Fitting an antibody to an aminomethyltransferase beta-barrel domain

How does an antibody grip a surface where greasy side chains sit among charges of both signs? It has to cover the nonpolar groups without stranding a charge away from water or pushing like charges together. That is our problem with this target, an aminomethyltransferase beta-barrel domain-containing protein from Micrococcales. The site includes strands bearing valines and a tryptophan, a few acids, and a loop rich in lysine and arginine.

Here is the target: MGTDTKTNTVTIGTAELLGVNVIVGDHARWCGPAPEGEVDVLAQVRAHGEQYRAKAWAQGEDLHVHLSESIRGVAPGQSVVLYDDTRVIGSATISSTDRIKRKRPCPQGRRPFRTSR

And here is the starting antibody Fv: VH: QVQLQQPGAELVKPGASVKLSCKASGYTFTDQAMHWVKQRPGHGLEWIGEIYPEDGETNYNEKIQKKATLTADKSSSTAFMQLSSLTSEDSAVYYCARSGQLGEIDVWGAGTTVTVSS VL: DILLTQSPAILSVSPGERVSFSCRASQSVDIDLHWYQQRTNGSPRLLIKYVRYPESGIPSRFSGSGSGTDFTLSINSVESEDIANYYCQQDDSKPYTFGSGTKLEIK

Predicted complex (target, then binder):
Amino acid sequence: MGTDTKTNTVTIGTAELLGVNVIVGDHARWCGPAPEGEVDVLAQVRAHGEQYRAKAWAQGEDLHVHLSESIRGVAPGQSVVLYDDTRVIGSATISSTDRIKRKRPCPQGRRPFRTSR
Amino acid sequence: QVQLQQPGAELVKPGASVKLSCKASGYTFTDQAMHWVKQRPGHGLEWIGEIYPEDGETNYNEKIQKKATLTADKSSSTAFMQLSSLTSEDSAVYYCARSGQLGEIDVWGAGTTVTVSS
Amino acid sequence: DILLTQSPAILSVSPGERVSFSCRASQSVDIDLHWYQQRTNGSPRLLIKYVRYPESGIPSRFSGSGSGTDFTLSINSVESEDIANYYCQQDDSKPYTFGSGTKLEIK
């Protein structure tokens, strides 16, 4: 995904249009011991932005965050912050993102979760 | 902890049917599809099909669909596979396995060894 | 049906060596390619999903790469507990299929 300056336009890639549901971060920092195994978290990319349900796990200095639904406005270089309810538990610098096509949507009653205001 | 509990063994006669169970725990049963996979000695892994317990929708591997019927009981959080008209080619280990959040098969039962013998 | 061809059938290595497992698809599966480990008398265990994303709890010595039709699972320093069969699996199109497997042995 890139910028094409030849036509003075920005080529918007699929991730910007449809969002991403996979975030990998590096330089992970934890507010306590790194979690053992997979944890259910709320993930936030921008200050005062929405928080999204995700599953996260540490692998060395890397942080893996797999969101329950796709979100837009996520790019490498930004920070991802993880919450347990209202408590920050860790953060990382986003190194890559991806959009994985969901097989049939499974969760009933699912909706975006917003807690930052 | 997500667990898929399967009986260890079933001994059946040729021509008979068997109904294999897979009891799920540690997650919301209706949120995730359940897959069934066959493994014969020396033959690797073969996908049989999947069921979505929420509404009972199934998708079968067309080459083996005539052998298997997948069902799910929401009240007991149990998936079932009935295999019919058994022959020696149906002797195998049969796994149930759950889909993860994005659809990948992520958790497997220990498998049921079905032996078809007269 | 998408055929997944794994090669070689058997890898024999010494502890601490790097190994790579190859999986080639008969047509593009995009990134819908997953790797499983199966130890003797065990059930399959998801290692790497969507080509390169490790499942929770998987040691960092395991990694995956590739896209489209050509995929690789790597162990950067083999340990004795890694003795197992390794399978790739695609879920890009039904029926879902598994590769024929590669057995890892320790010399």

Residues labelled VH or VL belong to the antibody, and all others to the target. Numbering runs sequentially along each chain and follows no antibody scheme. Every structure and outcome here comes from computation, with nothing measured at the bench. Each trial mutates the best design so far, which we call the reference.

Trial 1. We begin with two VH mutations, glutamine 32 to arginine in CDR-H1 and glutamine 101 to isoleucine in CDR-H3. VH Gln32 only grazes Cys106, while VH Gln101 rests against Ser68 and hydrogen-bonds to the Leu67 backbone and, through its own backbone, to Arg102. Together, the mutations are predicted to help binding, and this becomes the reference. VH Ile101 lies against Ala54, Lys55, His66, Leu67 and Ser68, and its neighbour VH Leu102 trades Arg102 and Lys103 for Asn21, Val22 and His66. VH Arg32 sits near the like-charged Lys55, so broader nonpolar packing seems the likelier benefit, although this trial cannot separate the two mutations.

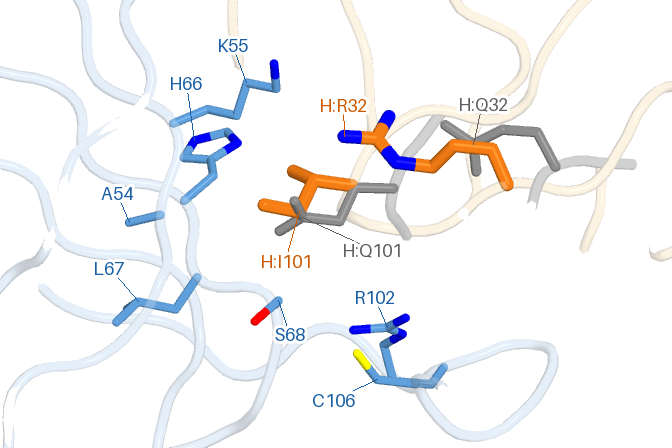
VH glutamine 32 to arginine and glutamine 101 to isoleucine, with old side chains gray, new ones orange, and target residues including Lys55, His66 and Leu67 blue. Each close-up shows one of several predicted models, with close polar atoms joined by dashes; the text counts only contacts that most of the models share.

Trial 2. Next is VL aspartate 92 to glycine, in CDR-L3, where the aspartate has no lasting contact with the target. Following this mutation, the target is expected to be bound about as well as by the reference, which we keep. Glycine finds no partner either, so this side chain probably contributes little.

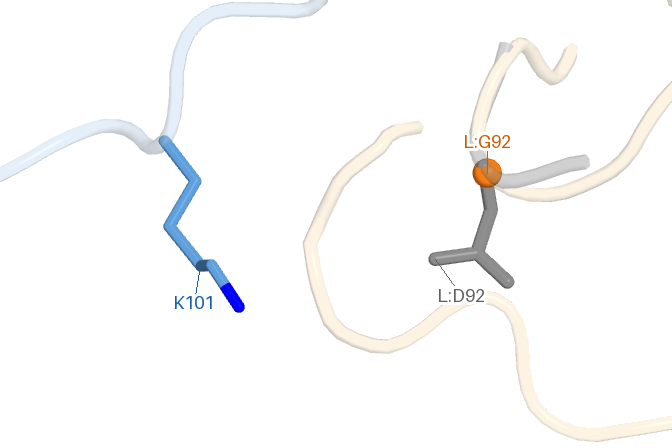
VL aspartate 92 to glycine, shown with target Lys101.

Trial 3. Now take VH isoleucine 101 to phenylalanine. The isoleucine covers Ala54, Lys55 and His66 through Ser68. For this variant, the modelled interface binds worse, and isoleucine stays. The ring touches the same five residues, but VH Leu102 loses Asn21 and Val22, even as VL gains contacts with Glu38 and Trp57. Perhaps the extra bulk unsettles the neighbouring packing.

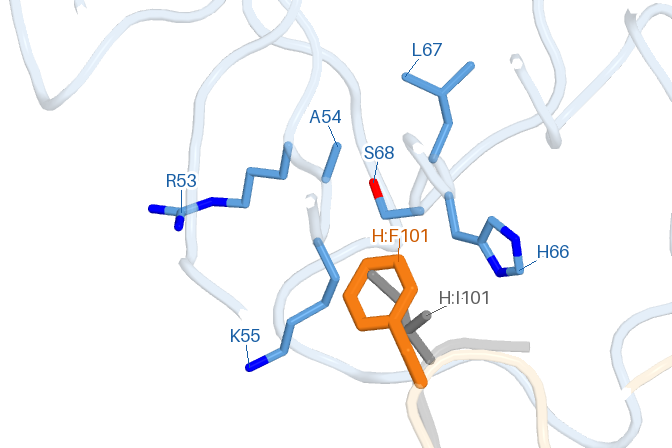
VH isoleucine 101 to phenylalanine, with target Ala54, Lys55, His66, Leu67 and Ser68.

Trial 4. Here we change VH arginine 32 to tyrosine and return VH isoleucine 101 to glutamine. The arginine is close to Lys55, which also belongs to the isoleucine's patch. Evaluated together, these mutations hurt predicted binding, so the reference stands. VH Tyr32 just brushes Lys55. VH Gln101 touches Lys55 and Ser68 and hydrogen-bonds to the backbones of His66 and Leu67, while VH Leu102 loses Val22 and His66. The like-charge pairing is gone and the design still slips, which suggests that these hydrogen bonds are a poor exchange for nonpolar packing, though the tyrosine may share the blame.

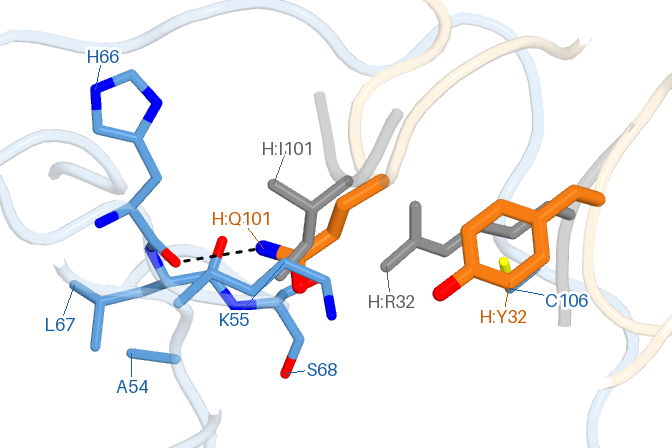
VH arginine 32 to tyrosine and isoleucine 101 to glutamine, with target Lys55, His66, Leu67 and Ser68.

Trial 5. In CDR-L2, we try VL tyrosine 53 to tryptophan. The tyrosine leans on Val22 and Asp98 and hydrogen-bonds to the latter. After the mutation, the target is predicted to be held about as well as before, so we keep tyrosine. Tryptophan preserves those interactions and adds Val24, while VL Ser56 loses its hydrogen bond to the Glu38 backbone. Either aromatic hydrogen-bond donor seems to serve here.

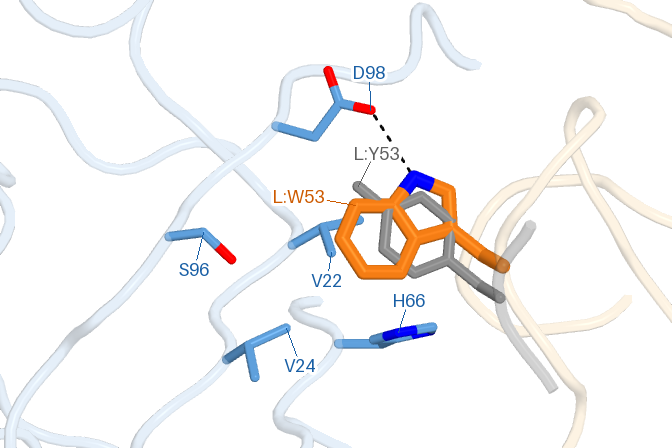
VL tyrosine 53 to tryptophan, with target Val22, Val24 and Asp98.

Trial 6. Back in CDR-H3, consider VH leucine 102 to lysine. The leucine nestles among Asn21, Val22, His66 and Ile100. This variant is computed to bind far worse, and we set it aside. The model cannot place it reliably, so we have no new contacts to inspect. A plausible reason is the cost of putting a charge into a largely nonpolar patch beside an already positive loop.

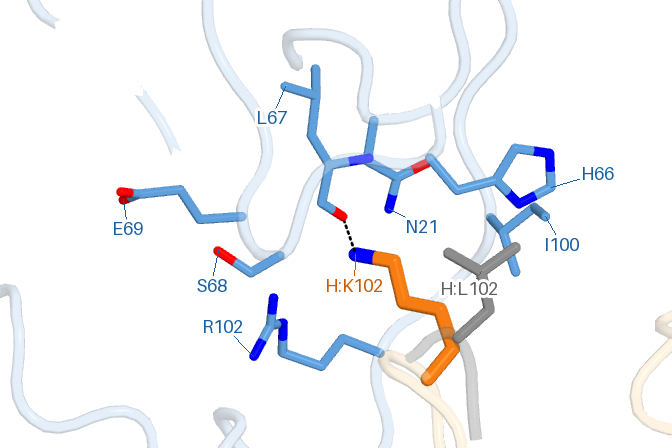
VH leucine 102 to lysine, with target Asn21, His66, Ile100 and Arg102.

Trial 7. One residue along comes VH glycine 103 to aspartate. The glycine makes only glancing contact with Lys103. This mutation helps predicted binding and enters the reference. The aspartate fits against Arg102 and Lys103, forming a salt bridge with the arginine and a hydrogen bond to the lysine's backbone. Giving the basic loop an acidic partner apparently outweighs two lost contacts, VH Leu102 with Val22 and VL Ser56 with Glu38.

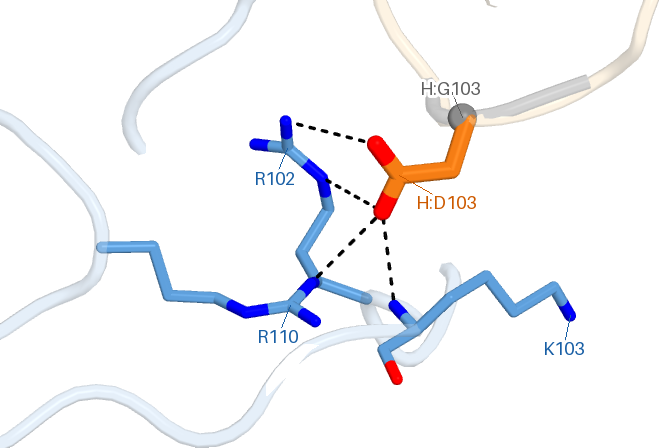
VH glycine 103 to aspartate, with target Arg102, Lys103 and Arg110.

Trial 8. We turn to VL glutamate 55 to alanine, in CDR-L2. The glutamate lies near another acid, Glu38. Following this mutation, the target is expected to be bound better than by the reference, so we carry it forward. Alanine itself hardly reaches Trp57, but VL Lys49 now meets that tryptophan, the VL Pro54 backbone hydrogen-bonds to it, and VL Ser56 rests on Glu38 again. Removing the repulsion probably lets the surrounding residues settle onto the target.

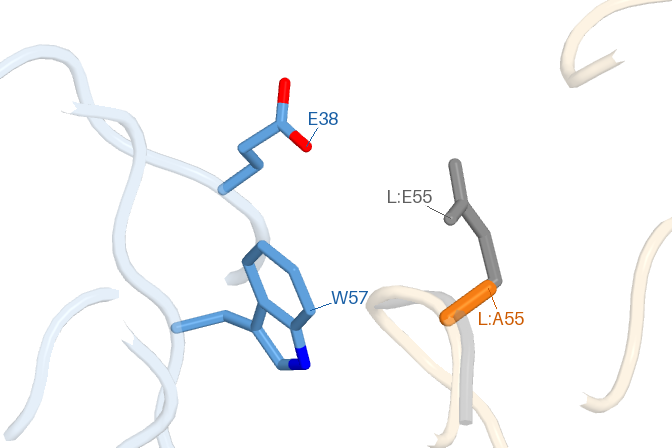
VL glutamate 55 to alanine, with target Glu38 and Trp57.

Trial 9. Now we pair VH tyrosine 52 to threonine, in CDR-H2, with VL tyrosine 53 to phenylalanine. The VH tyrosine lies against Arg104, and the VL tyrosine covers Val22 and Val24 and hydrogen-bonds to Asp98. For this variant, the modelled interface binds worse, and both tyrosines stay. Threonine scarcely reaches Arg104, and VH Asp55 and VH Glu57 both lose their salt bridges to it. Phenylalanine touches Val22, His66 and Asp98 but has no hydroxyl for the hydrogen bond. Either set of losses could be responsible.

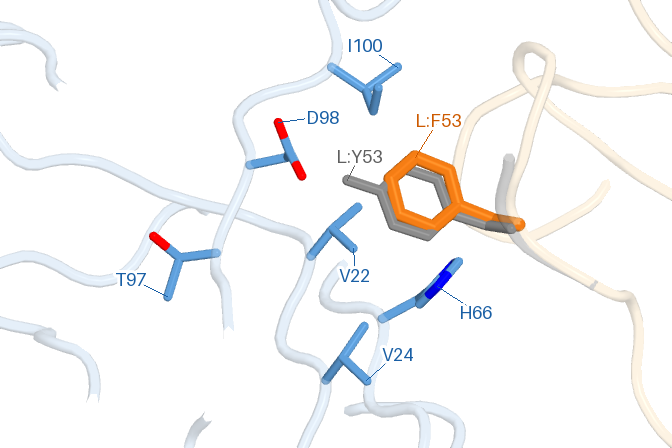
VL tyrosine 53 to phenylalanine, with target Val22, Val24, His66 and Asp98.

Trial 10. Another pair is VH aspartate 103 to glutamate and, in CDR-L1, VL isoleucine 31 to lysine. The aspartate engages Arg102 and Lys103, while the isoleucine skims Asp98 and Ile100. The pair neither helps nor hurts predicted binding, leaving the reference unchanged. Glutamate hydrogen-bonds to the Lys103 and Arg104 backbones but lacks the Arg102 salt bridge. The new lysine forms a salt bridge with Asp98, bonds to the Arg99 backbone and touches Ile100, while VL Asp32 loses its bridge to Lys103. Gains and losses may simply cancel.

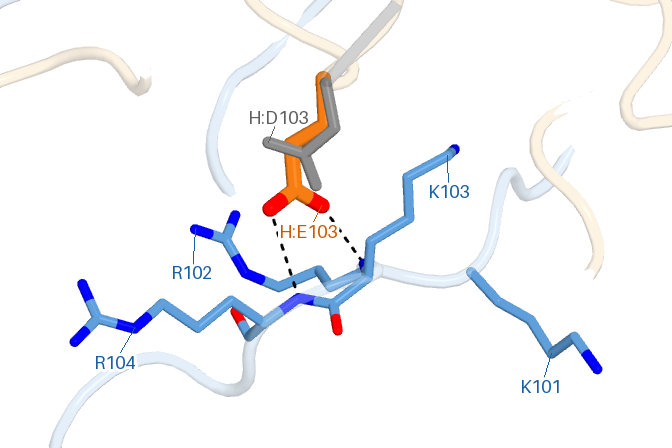
VH aspartate 103 to glutamate, with target Arg102, Lys103 and Arg104.

Trial 11. Consider VL tyrosine 50 to leucine, in CDR-L2, where the ring rests on Ile100. After this mutation, the target is predicted to be bound far worse than by the reference, so tyrosine remains. Leucine still touches Ile100, but VH Leu102 loses that residue and VL Ser60 loses Gln59. The ring may help seat both chains, though these contacts do not fully explain so large a drop.

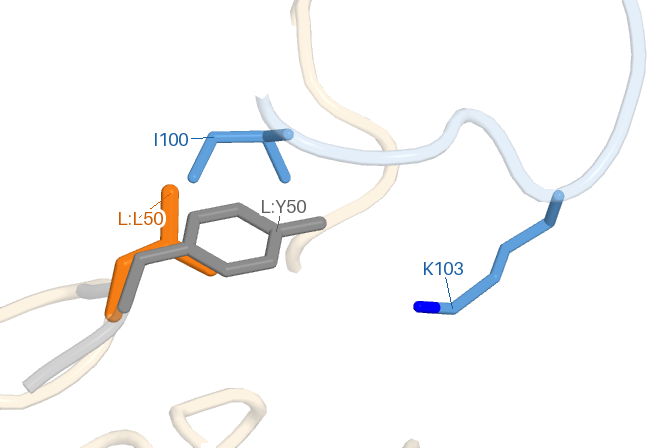
VL tyrosine 50 to leucine, with target Ile100 and Lys103.

Trial 12. In CDR-L1, we change VL aspartate 32 to glutamate. The aspartate forms a salt bridge with Lys103. The computed interface binds much the same, and we keep aspartate. Glutamate makes the same bridge, presumably because the flexible lysine accommodates an acid one carbon longer.

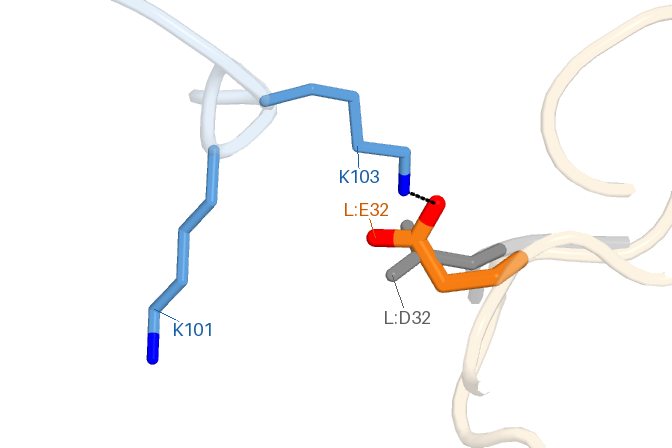
VL aspartate 32 to glutamate, with target Lys101 and Lys103.

Trial 13. In CDR-H2, we take VH aspartate 55 to leucine, replacing a salt-bridge partner of Arg104. The mutation is predicted neither to help nor to hurt binding, so the reference holds. Leucine makes no persistent contact. The lost bridge seems dispensable, perhaps because VH Glu57 still pairs with the same arginine.

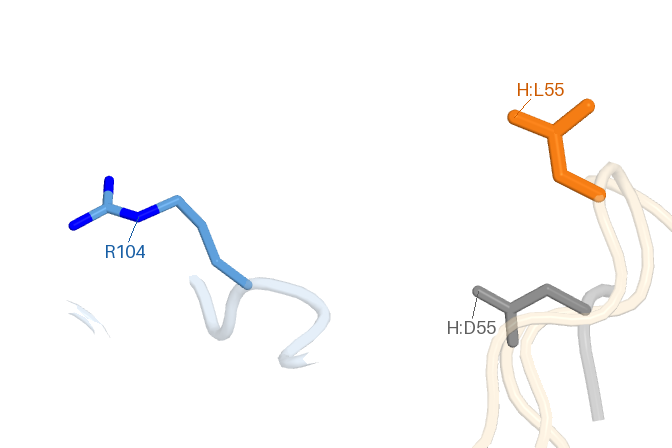
VH aspartate 55 to leucine, with target Arg104.

Trial 14. Nearby, we try VH tyrosine 52 to glutamine, replacing the ring that lies against Arg104. Following this mutation, the target is expected to be bound about as well as by the reference, which again stays. Glutamine only brushes Arg104 and VH Asp55 loses its bridge, but VH Glu57 keeps its own, and VH Asp103 gains a hydrogen bond to the Arg104 backbone. So the ring appears optional, and the setback in trial 9 may owe more to the missing VL hydroxyl or to losing both bridges at once.

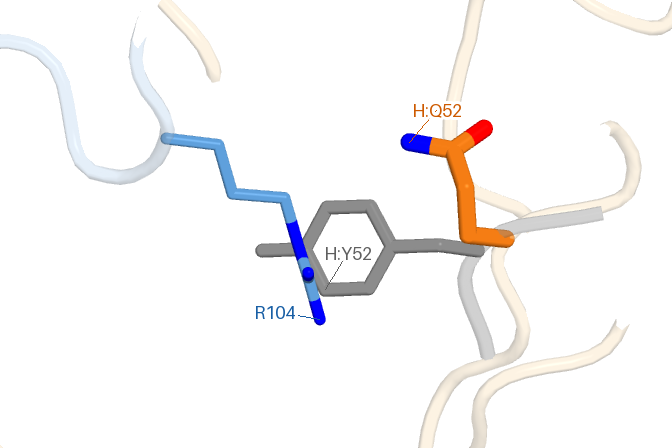
VH tyrosine 52 to glutamine, with target Arg104.

The best design overall is the reference from trial 8, which carries VH Arg32, VH Ile101, VH Asp103 and VL Ala55. Its interface is modelled with confidence, and it is predicted to bind far better than the starting antibody.

Here is its sequence: VH: QVQLQQPGAELVKPGASVKLSCKASGYTFTDRAMHWVKQRPGHGLEWIGEIYPEDGETNYNEKIQKKATLTADKSSSTAFMQLSSLTSEDSAVYYCARSGILDEIDVWGAGTTVTVSS VL: DILLTQSPAILSVSPGERVSFSCRASQSVDIDLHWYQQRTNGSPRLLIKYVRYPASGIPSRFSGSGSGTDFTLSINSVESEDIANYYCQQDDSKPYTFGSGTKLEIK

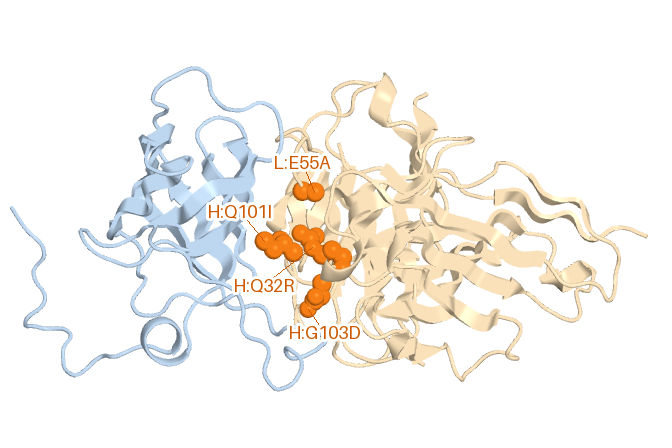
The whole final complex, with the target pale blue, the antibody pale orange, and side chains that differ from the start as orange spheres.

So what does this target want? Over the strands and Ile100, the predictions favor nonpolar side chains of particular shapes: isoleucine at VH 101, leucine at VH 102 and tyrosine at VL 50. At VL 53 they accept tyrosine or tryptophan, both able to cover Val22 and hydrogen-bond to Asp98. Along the basic loop they favor acids, with VH Asp103 facing Arg102, either acid at VL 32 joining VL Asp91 at Lys103, and probably at least one acidic partner for Arg104. Near Glu38 and Trp57, they prefer a small, neutral residue at VL 55.

They argue most strongly against lysine at VH 102 and leucine at VL 50, and also against phenylalanine, and probably glutamine, at VH 101 and an acid beside Glu38. The favored design covers the nonpolar patches with well-fitting side chains and puts its negative charge where the target is positive.